# Shaping a minibinder against TonB

The target was the energy transducer TonB from Burkholderiales, possibly a single domain of it: MTIADAPAVAPDMEKPTHQTPPAAPQPPKVRKGIVPLVRVEPDYPPRAMAGNIEGSVIAHVTITPDGSVSAVSIVRSDPPKIFDQVAINALMRWKFSPGDADVIGEVALRFSLSE

We began with a 94-residue minibinder: DSYIDALLDFIEEEDKKEGRKLAKRVSKSDSPNKQLHIILKYLRKNVMKDVKSAKKFVKKAKKFYKKKYGSEYGEAGRTAIEYLEALLEYIKSQ

Backbone model:
């Protein structure tokens, strides 16, 4: 990728502000429908349970070659924020199949109170 | 070994017959979150019906868990208290 720049000011009055950035690393492809080997149910937030608030979280998990989750990123949550931390805490304890390289997986969690 | 068991233990301490009945009903679900919801619904309906009775129940629970687990309530006792206090705060807001 080449960043073209506007010409310098008269003749040397403006500094070139452009530089060629290093090539950006390509993000890993996000895998959907991944199935954990170890699944940990998230704790239900006390206030959400008391108020009968239900919801869902879509997250991306970074899975290391040993199958461990090294990072969790919340993509969407409805309602916002309420279930995010409990989702992160649980997903960090999930385990997936080992592989050759880091994988990003997409996981959906439902927070339901119905029996 | 869990906050579910801690809650059921205290409920049974307060009313043995109803506590045992609730524990049997709870055991039919294998999801801790659904078990907890069954317990909190029972409490809201039958025990923690208003602010006064809810405050009293929480106070008794803390005393029970302090006696059972020590001055810091233990991890199970602390977690149980968090859910009871959240229910109390919900009731206050109604």
């Amino acid at each position: 990728m080449t960043i073209a720049d506007a010409p310098a000011v008269a003749p040397d009055m403006e500094k070139p502000t452009h530089q060629t950035p290093p090539a950006a690393p390509q993000p890993p492809k996000v895998r959907k429908g991944i199935v954990p080997l170890v699944r940990v149910e998230p704790d239900y937030p006390p206030r959400a349970m008391a108020g009968n608030i239900e919801g869902s979280v879509i997250a991306h998990v970074t899975i290391t070659p040993d199958g461990s989750v090294s990072a969790v990123s919340i993509v969407r949550s409805d309602p916002p924020k309420i279930f995010d931390q409990v989702a992160i805490n649980a997903l960090m304890r999930w385990k997936f199949s080992p592989g050759d390289a880091d994988v990003i997986g997409e996981v959906a969690l439902r927070f339901s109170l119905s029996e | 070994d869990s906050y579910i068991d801690a809650l059921l233990d205290f409920i049974e301490e307060e009313d043995k017959k109803e506590g045992r009945k609730l524990a049997k009903r709870v055991s039919k679900s294998d999801s801790p979150n659904k078990q907890l919801h069954i317990i909190l619904k029972y409490l809201r309906k039958n025990v923690m019906k208003d602010v006064k009775s809810a405050k009293k129940f929480v106070k008794k629970a803390k005393k029970f868990y302090k006696k059972k687990y020590g001055s810091e309530y233990g991890e199970a006792g602390r977690t149980a208290i968090e859910y009871l206090e959240a229910l109390l705060e919900y009731i206050k807001s109604q």

Let's look at the site. On the target, a loop from E41 to P45 led into a helical stretch bearing P46, R47, M49, A50 and G51, with N52 and the chain's tail, L113 to E115, nearby. The binder met this surface with helix 3, the loop before it, and helix 5.

Every structure and binding outcome here was computed, and none was measured. Each mutant was compared with its parent, the best binder up to that point.

## 1. L87F

We start in binder helix 5, where L87 only grazed target A50. Relative to the parent, L87F was predicted to disfavor complex formation. The phenylalanine did rest against A50, so the contacts don't explain the setback.

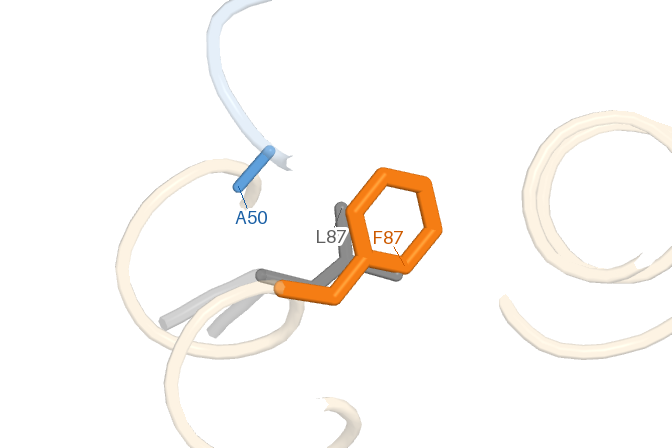
L87F beside target A50, with the old side chain in gray, the new one in orange and target residues in blue. Here and below, any dashes link polar atoms that lie close in one sampled model; the discussion ignores those that don't recur across predictions.

## 2. I38F and E82G

Binder I38 brushed target E115, and binder E82 brushed target P46. The predicted verdict on this pair was an impaired binder. F38 found no lasting contact, while G82 stayed marginal. Glycine may have destabilized helix 5, but either substitution could be responsible.

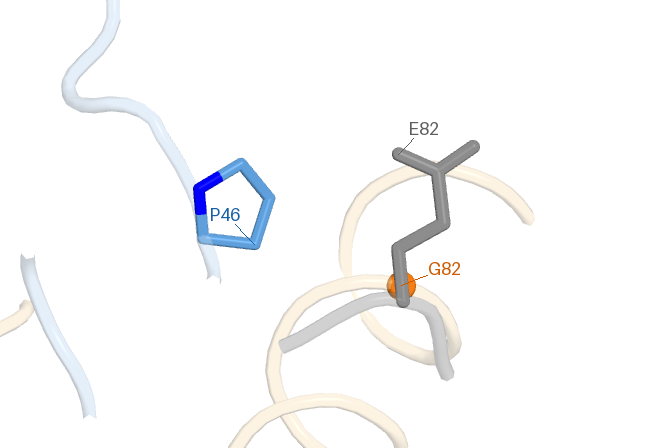
E82G near target P46.

## 3. N33M, K34L and E82S

Binder N33 hydrogen-bonded to target E41 and the backbone of P42 and Y44, and lay against Y44. Binder K34 bonded to the backbone of target S114 and touched E115, while E82 sat at the margin. Together, these substitutions appeared to disfavor modelled binding strongly. No reliable complex emerged, plausibly because greasy side chains had replaced hydrogen-bonding ones.

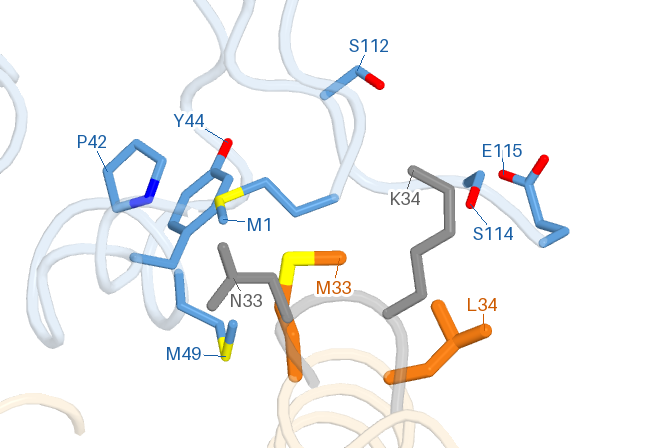
N33M and K34L with target P42, Y44, M49, S114 and E115.

## 4. N33K

Here only N33, the binder's link to the target's E41–Y44 loop, was changed. What followed for predicted binding was severe impairment, with no dependable placement on the target. Lysine might seem a good partner for E41, but it cannot both donate and accept hydrogen bonds as asparagine does.

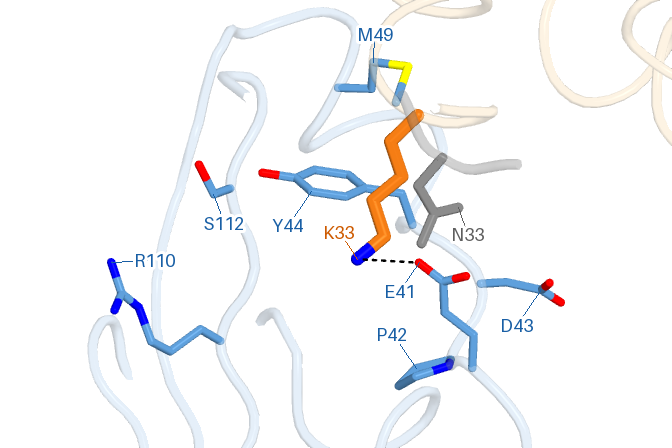
N33K with target E41, P42, D43 and Y44.

## 5. N33L

The same loop-binding asparagine now became leucine. Predicted affinity was badly compromised, and the binder's position was again uncertain. Leucine is close to asparagine in size and shape, which suggests that the polar amide was what mattered.

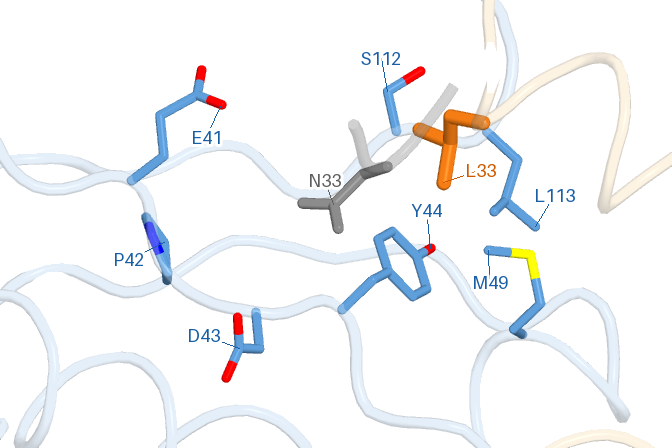
N33L with target E41, P42, Y44 and M49.

## 6. S31K and N33R

Binder S31, just before helix 3, hydrogen-bonded to target E41, as N33 did. Making both basic left the modelled interaction far weaker than the parent's. No credible arrangement was found. Positive charge near E41 apparently could not stand in for short, well-placed polar groups.

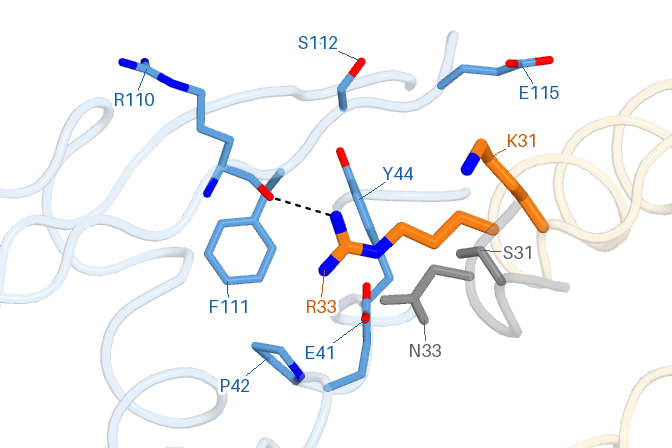
S31K and N33R with target E41, P42 and Y44.

## 7. H37Q

Binder H37 lay against target M49 and L113, hydrogen-bonding to N52 and the L113 backbone. H37Q was predicted to disfavor the complex heavily. Glutamine still touched M49 and L113 but made neither hydrogen bond, and binder S31 let go of target E41. A flexible chain may have braced this spot less well than a ring.

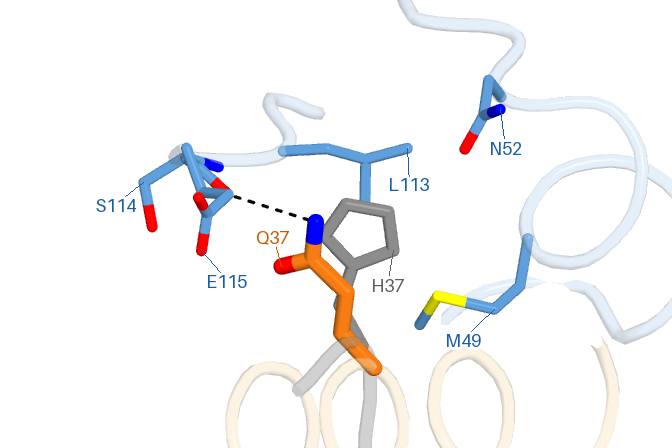
H37Q with target M49, N52 and L113.

## 8. S29R

Binder S29, in the loop before helix 3, had no regular partner on the target. The computed verdict on S29R was an improved binder, and it became the parent. The arginine hydrogen-bonded to the backbone of target E115. Its length and charge probably suited that acidic chain end.

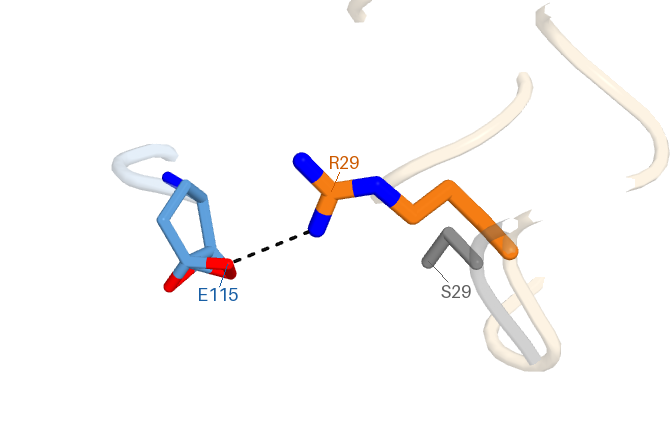
S29R with target E115.

## 9. S31R and P32Y

Binder S31 bonded to target E41, which P32 only skimmed. These substitutions together appeared to disfavor predicted binding sharply. The model could not place the binder with any assurance. Losing the serine's bond or the proline's rigidity at the start of helix 3 could account for that.

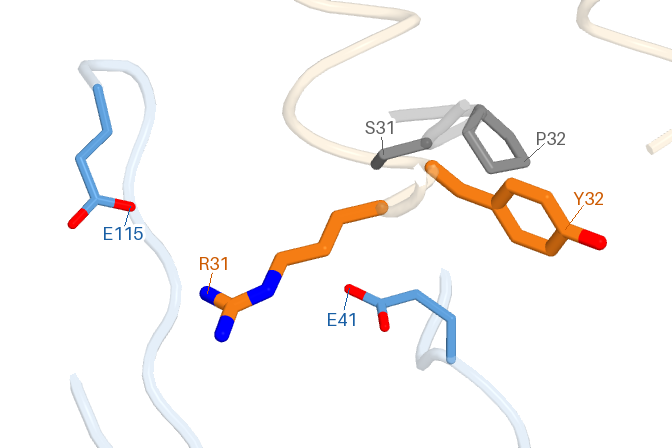
S31R and P32Y with target E41 and E115.

## 10. S31E and E82N

This mutant altered binder S31, the partner of target E41, along with E82, on the fringe of target P46. The expected consequence was a large loss of binding. E31 held no stable contact, and N82 remained peripheral. Repulsion between E31 and target E41 is a reasonable guess, though it was not isolated.

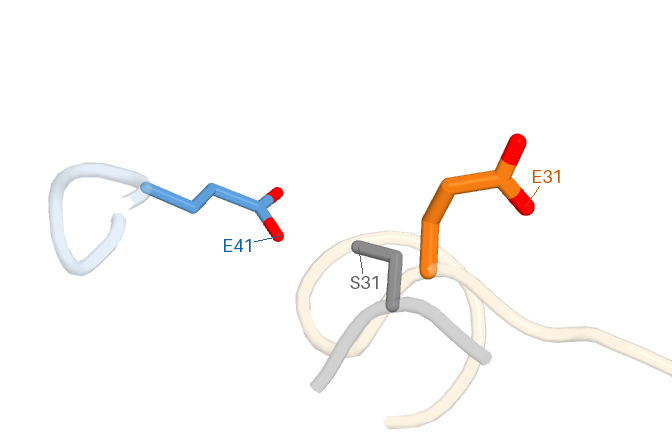
S31E near target E41.

## 11. N33A, L36E and E82R

Besides the loop-binding N33 and marginal E82, this mutant changed binder L36, which leaned on target M49. Predicted affinity fell steeply, and no trustworthy complex formed. Alanine removed the amide and glutamate put charge beside a hydrophobic side chain, so there was more than one likely cause.

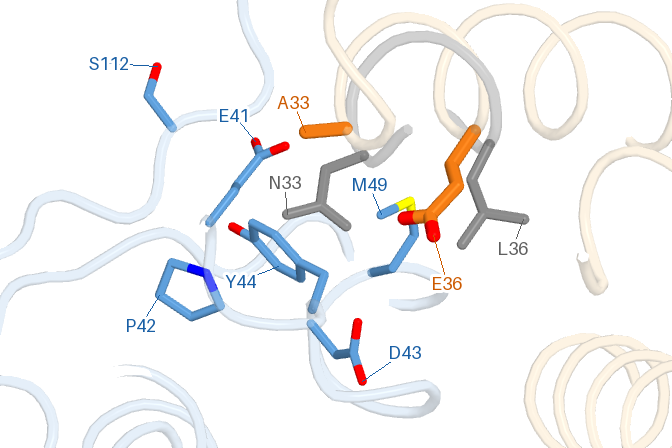
N33A and L36E, laid onto the parent's pose, with target E41, P42, Y44 and M49.

## 12. L36I

Next, the binder's L36, against target M49, was exchanged for its isomer. The interaction was predicted to be weaker than the parent's. Isoleucine still reached M49, but hydrogen bonds vanished between binder K34 and the target S112 backbone, and between binder H37 and target N52. Branching nearer the backbone may have nudged helix 3.

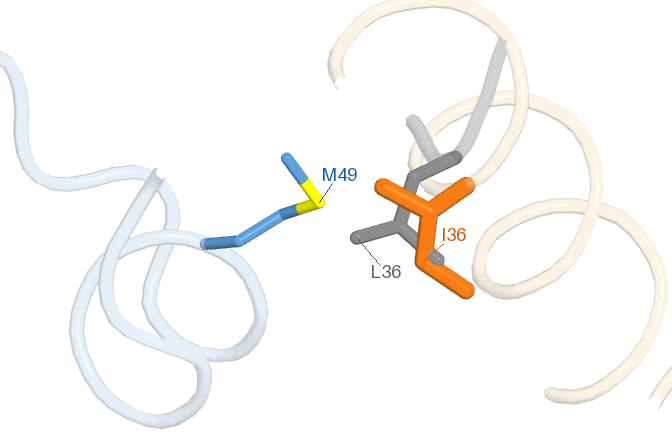
L36I against target M49.

## 13. K34P, L40A and E82F

In this parent, binder K34 bonded to the backbone of target S112 and S114, L40 touched target M49, and E82 hardly engaged. The combination was predicted to disfavor the complex strongly, leaving its geometry unresolved. Proline could have distorted helix 3, and alanine would cover less of M49.

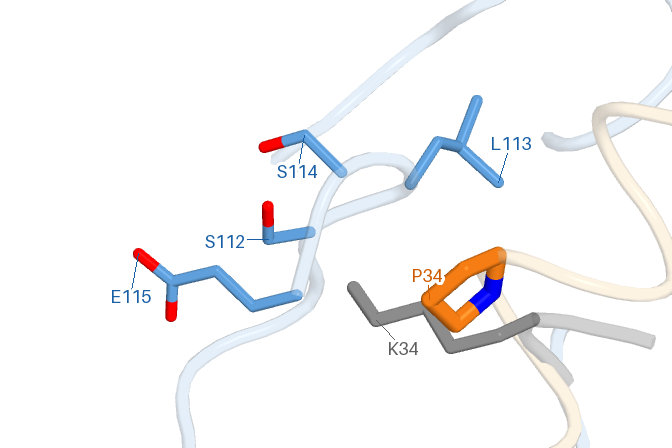
K34P with target S112, L113, S114 and E115.

## 14. N33L and H37F

Binder N33 held the target's E41–Y44 loop, while H37 bridged target M49, N52 and L113. The predicted verdict was a greatly impaired binder, with no convincing docking. N33L had done as much alone, so we learn little about phenylalanine at 37.

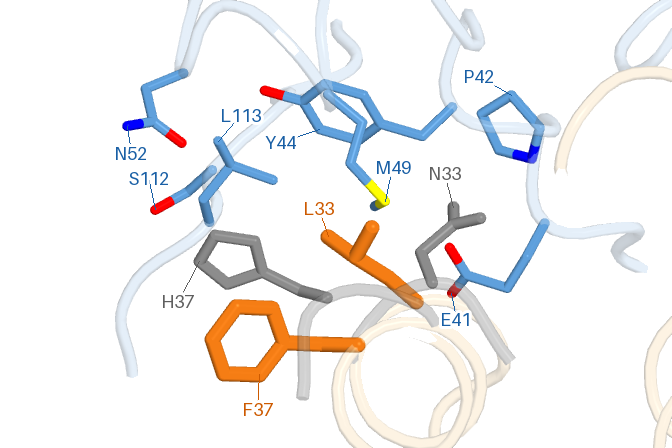
N33L and H37F with target E41, Y44, M49, N52 and L113.

## 15. Y83W and Y90T

In binder helix 5, Y83 bonded to the backbone of target Y44 and lay against P46, while Y90 covered target A50 and G51. The pair appeared to disfavor computed binding severely. The binder found no definite position. Tryptophan lacks tyrosine's hydroxyl and threonine offers little surface, but their effects can't be separated.

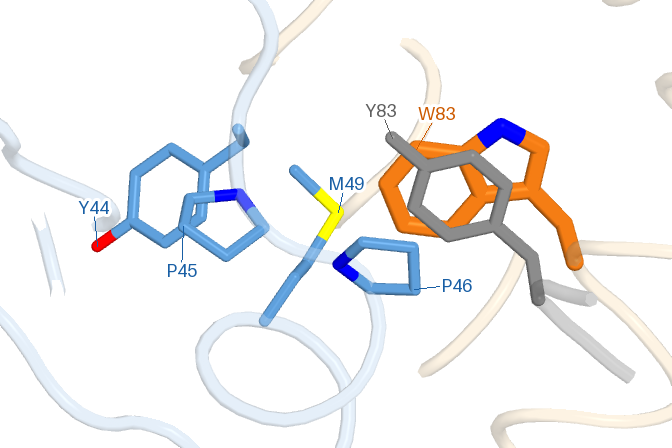
Y83W with target Y44, P45, P46 and M49.

## 16. P32F

Binder P32, which just skirted target E41, was now changed alone. What followed was a predicted impairment. Phenylalanine engaged E41 no better, so the contacts offer no explanation. Perhaps proline helped set the start of helix 3.

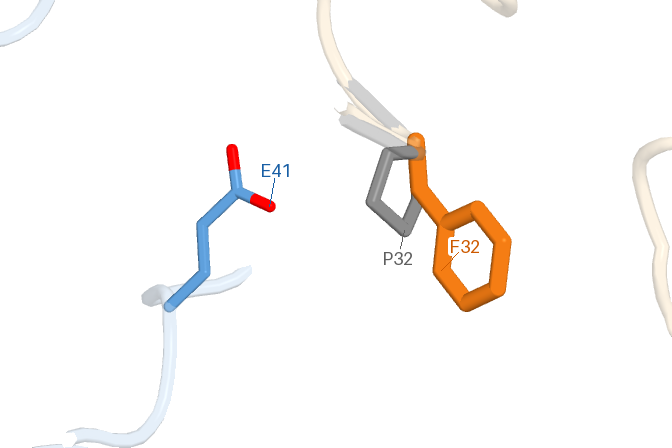
P32F near target E41.

## 17. Y83L

Binder Y83 had its ring on target P46 and a hydrogen bond to the Y44 backbone. With leucine there, predicted affinity was compromised. The binder shifted, and L83 touched target P46, R47 and A50. Helix 3 gained nonpolar contacts, but binder S31 and N33 lost their bonds to target E41, and N33 its bond to the P42 backbone. The tyrosine had probably kept the interface in register.

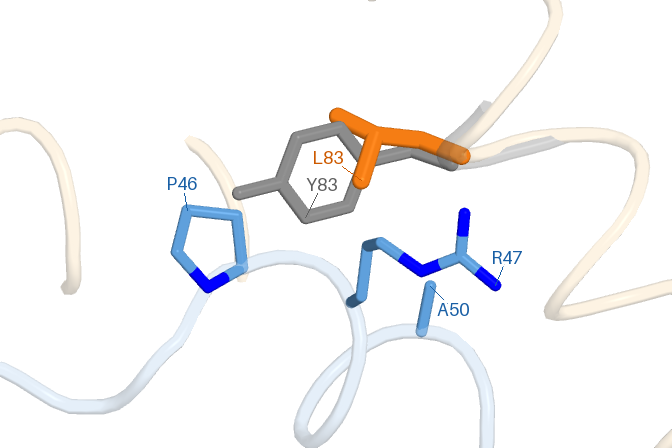
Y83L with target P46, R47 and A50, the old binder laid onto the new pose.

## 18. Y3K and L87Y

Binder Y3, in helix 1, scarcely reached target D43, while L87 by now sat against target A50. These substitutions made the predicted interaction stronger, and both were carried forward. K3 formed a salt bridge with D43, Y87 stayed against A50, and binder Y83 gained contact with target M49. The charge pair is an appealing explanation, especially as phenylalanine at 87 had hurt, but neither substitution was tested alone.

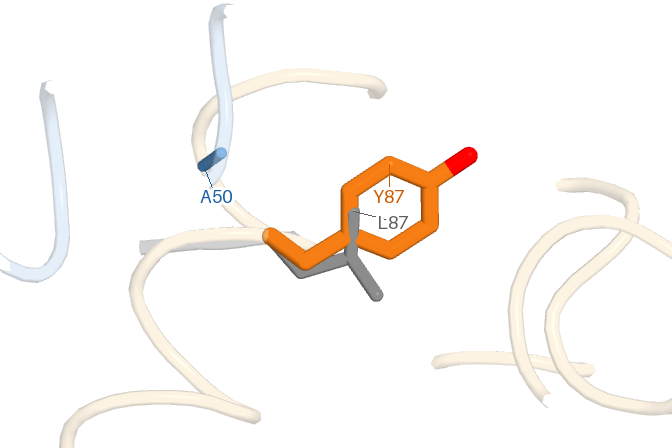
L87Y beside target A50.

## 19. H37Y, L40M and Y90H

Binder H37 touched target M49 and L113 and bonded to the L113 backbone. Binder L40 met target M49, and Y90 covered target A50 and G51. Relative to the parent, this trio was predicted to favor complex formation, and it was kept.

Y37 lay along target L113, S114 and E115, while M40 and H90 retained their predecessors' partners. Target E115 traded its salt bridge with binder R29 for one with R25, and gained close contact with binder R29 and I38. Binder N33 lost a hydrogen bond to target E41, and K34 its bond to the S112 backbone. A snugger fit around the tail may have outweighed those losses, though no single substitution can take the credit.

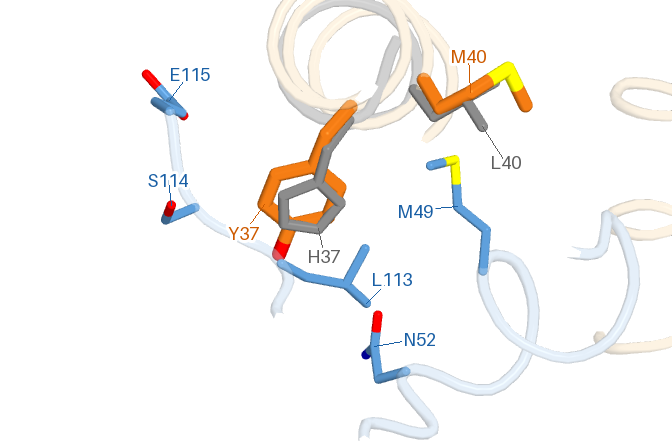
H37Y and L40M with target M49, N52, L113, S114 and E115.

## What this target wants

That mutant was the best overall, carrying Y3K, S29R, H37Y, L40M, L87Y and Y90H. It was predicted to bind far better than the starting design, through a confidently modelled interface.

Here is its sequence: DSKIDALLDFIEEEDKKEGRKLAKRVSKRDSPNKQLYIIMKYLRKNVMKDVKSAKKFVKKAKKFYKKKYGSEYGEAGRTAIEYLEAYLEHIKSQ

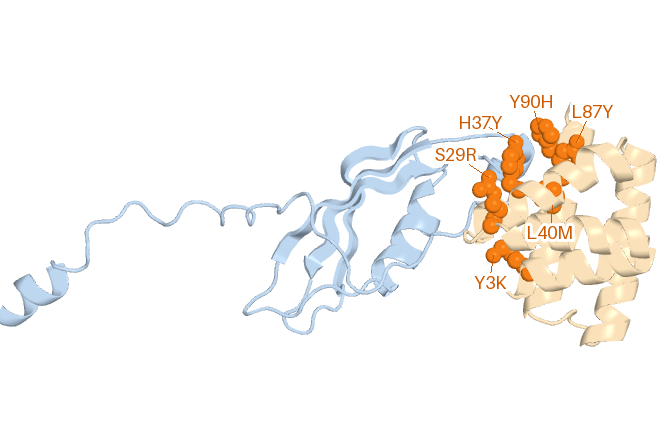
The whole final complex, with the target pale blue, the binder pale orange and side chains that differ from the start as orange spheres.

So what should you take home? At the target's E41–Y44 loop, the predictions favor precise hydrogen bonding from binder S31, N33 and Y83. Every mutant that changed S31 or N33 fared far worse, although only N33 was tested alone.

Around target M49, they favor hydrophobic side chains, with leucine at binder 36 and methionine or leucine at 40. Binder R44 added hydrogen bonds at the edge, to target N52 and the M49 backbone. Across target P46 to G51, the favored design laid its small A86 and the rings of Y83, Y87 and H90. At binder 37, histidine or tyrosine suited the target's tail.

Near exposed acids, the predictions favor long, basic side chains: binder K3 by target D43, and R25, R29, K34 and K41 around target E115. Of these, only R29 was shown to help on its own.

They argue against extending that recipe to target E41, where lysine and arginine substitutions fared badly. They also disfavor isoleucine at binder 36, glutamine at 37, phenylalanine at 32 or 87, and trading the hydrogen bond of Y83 for more nonpolar contact.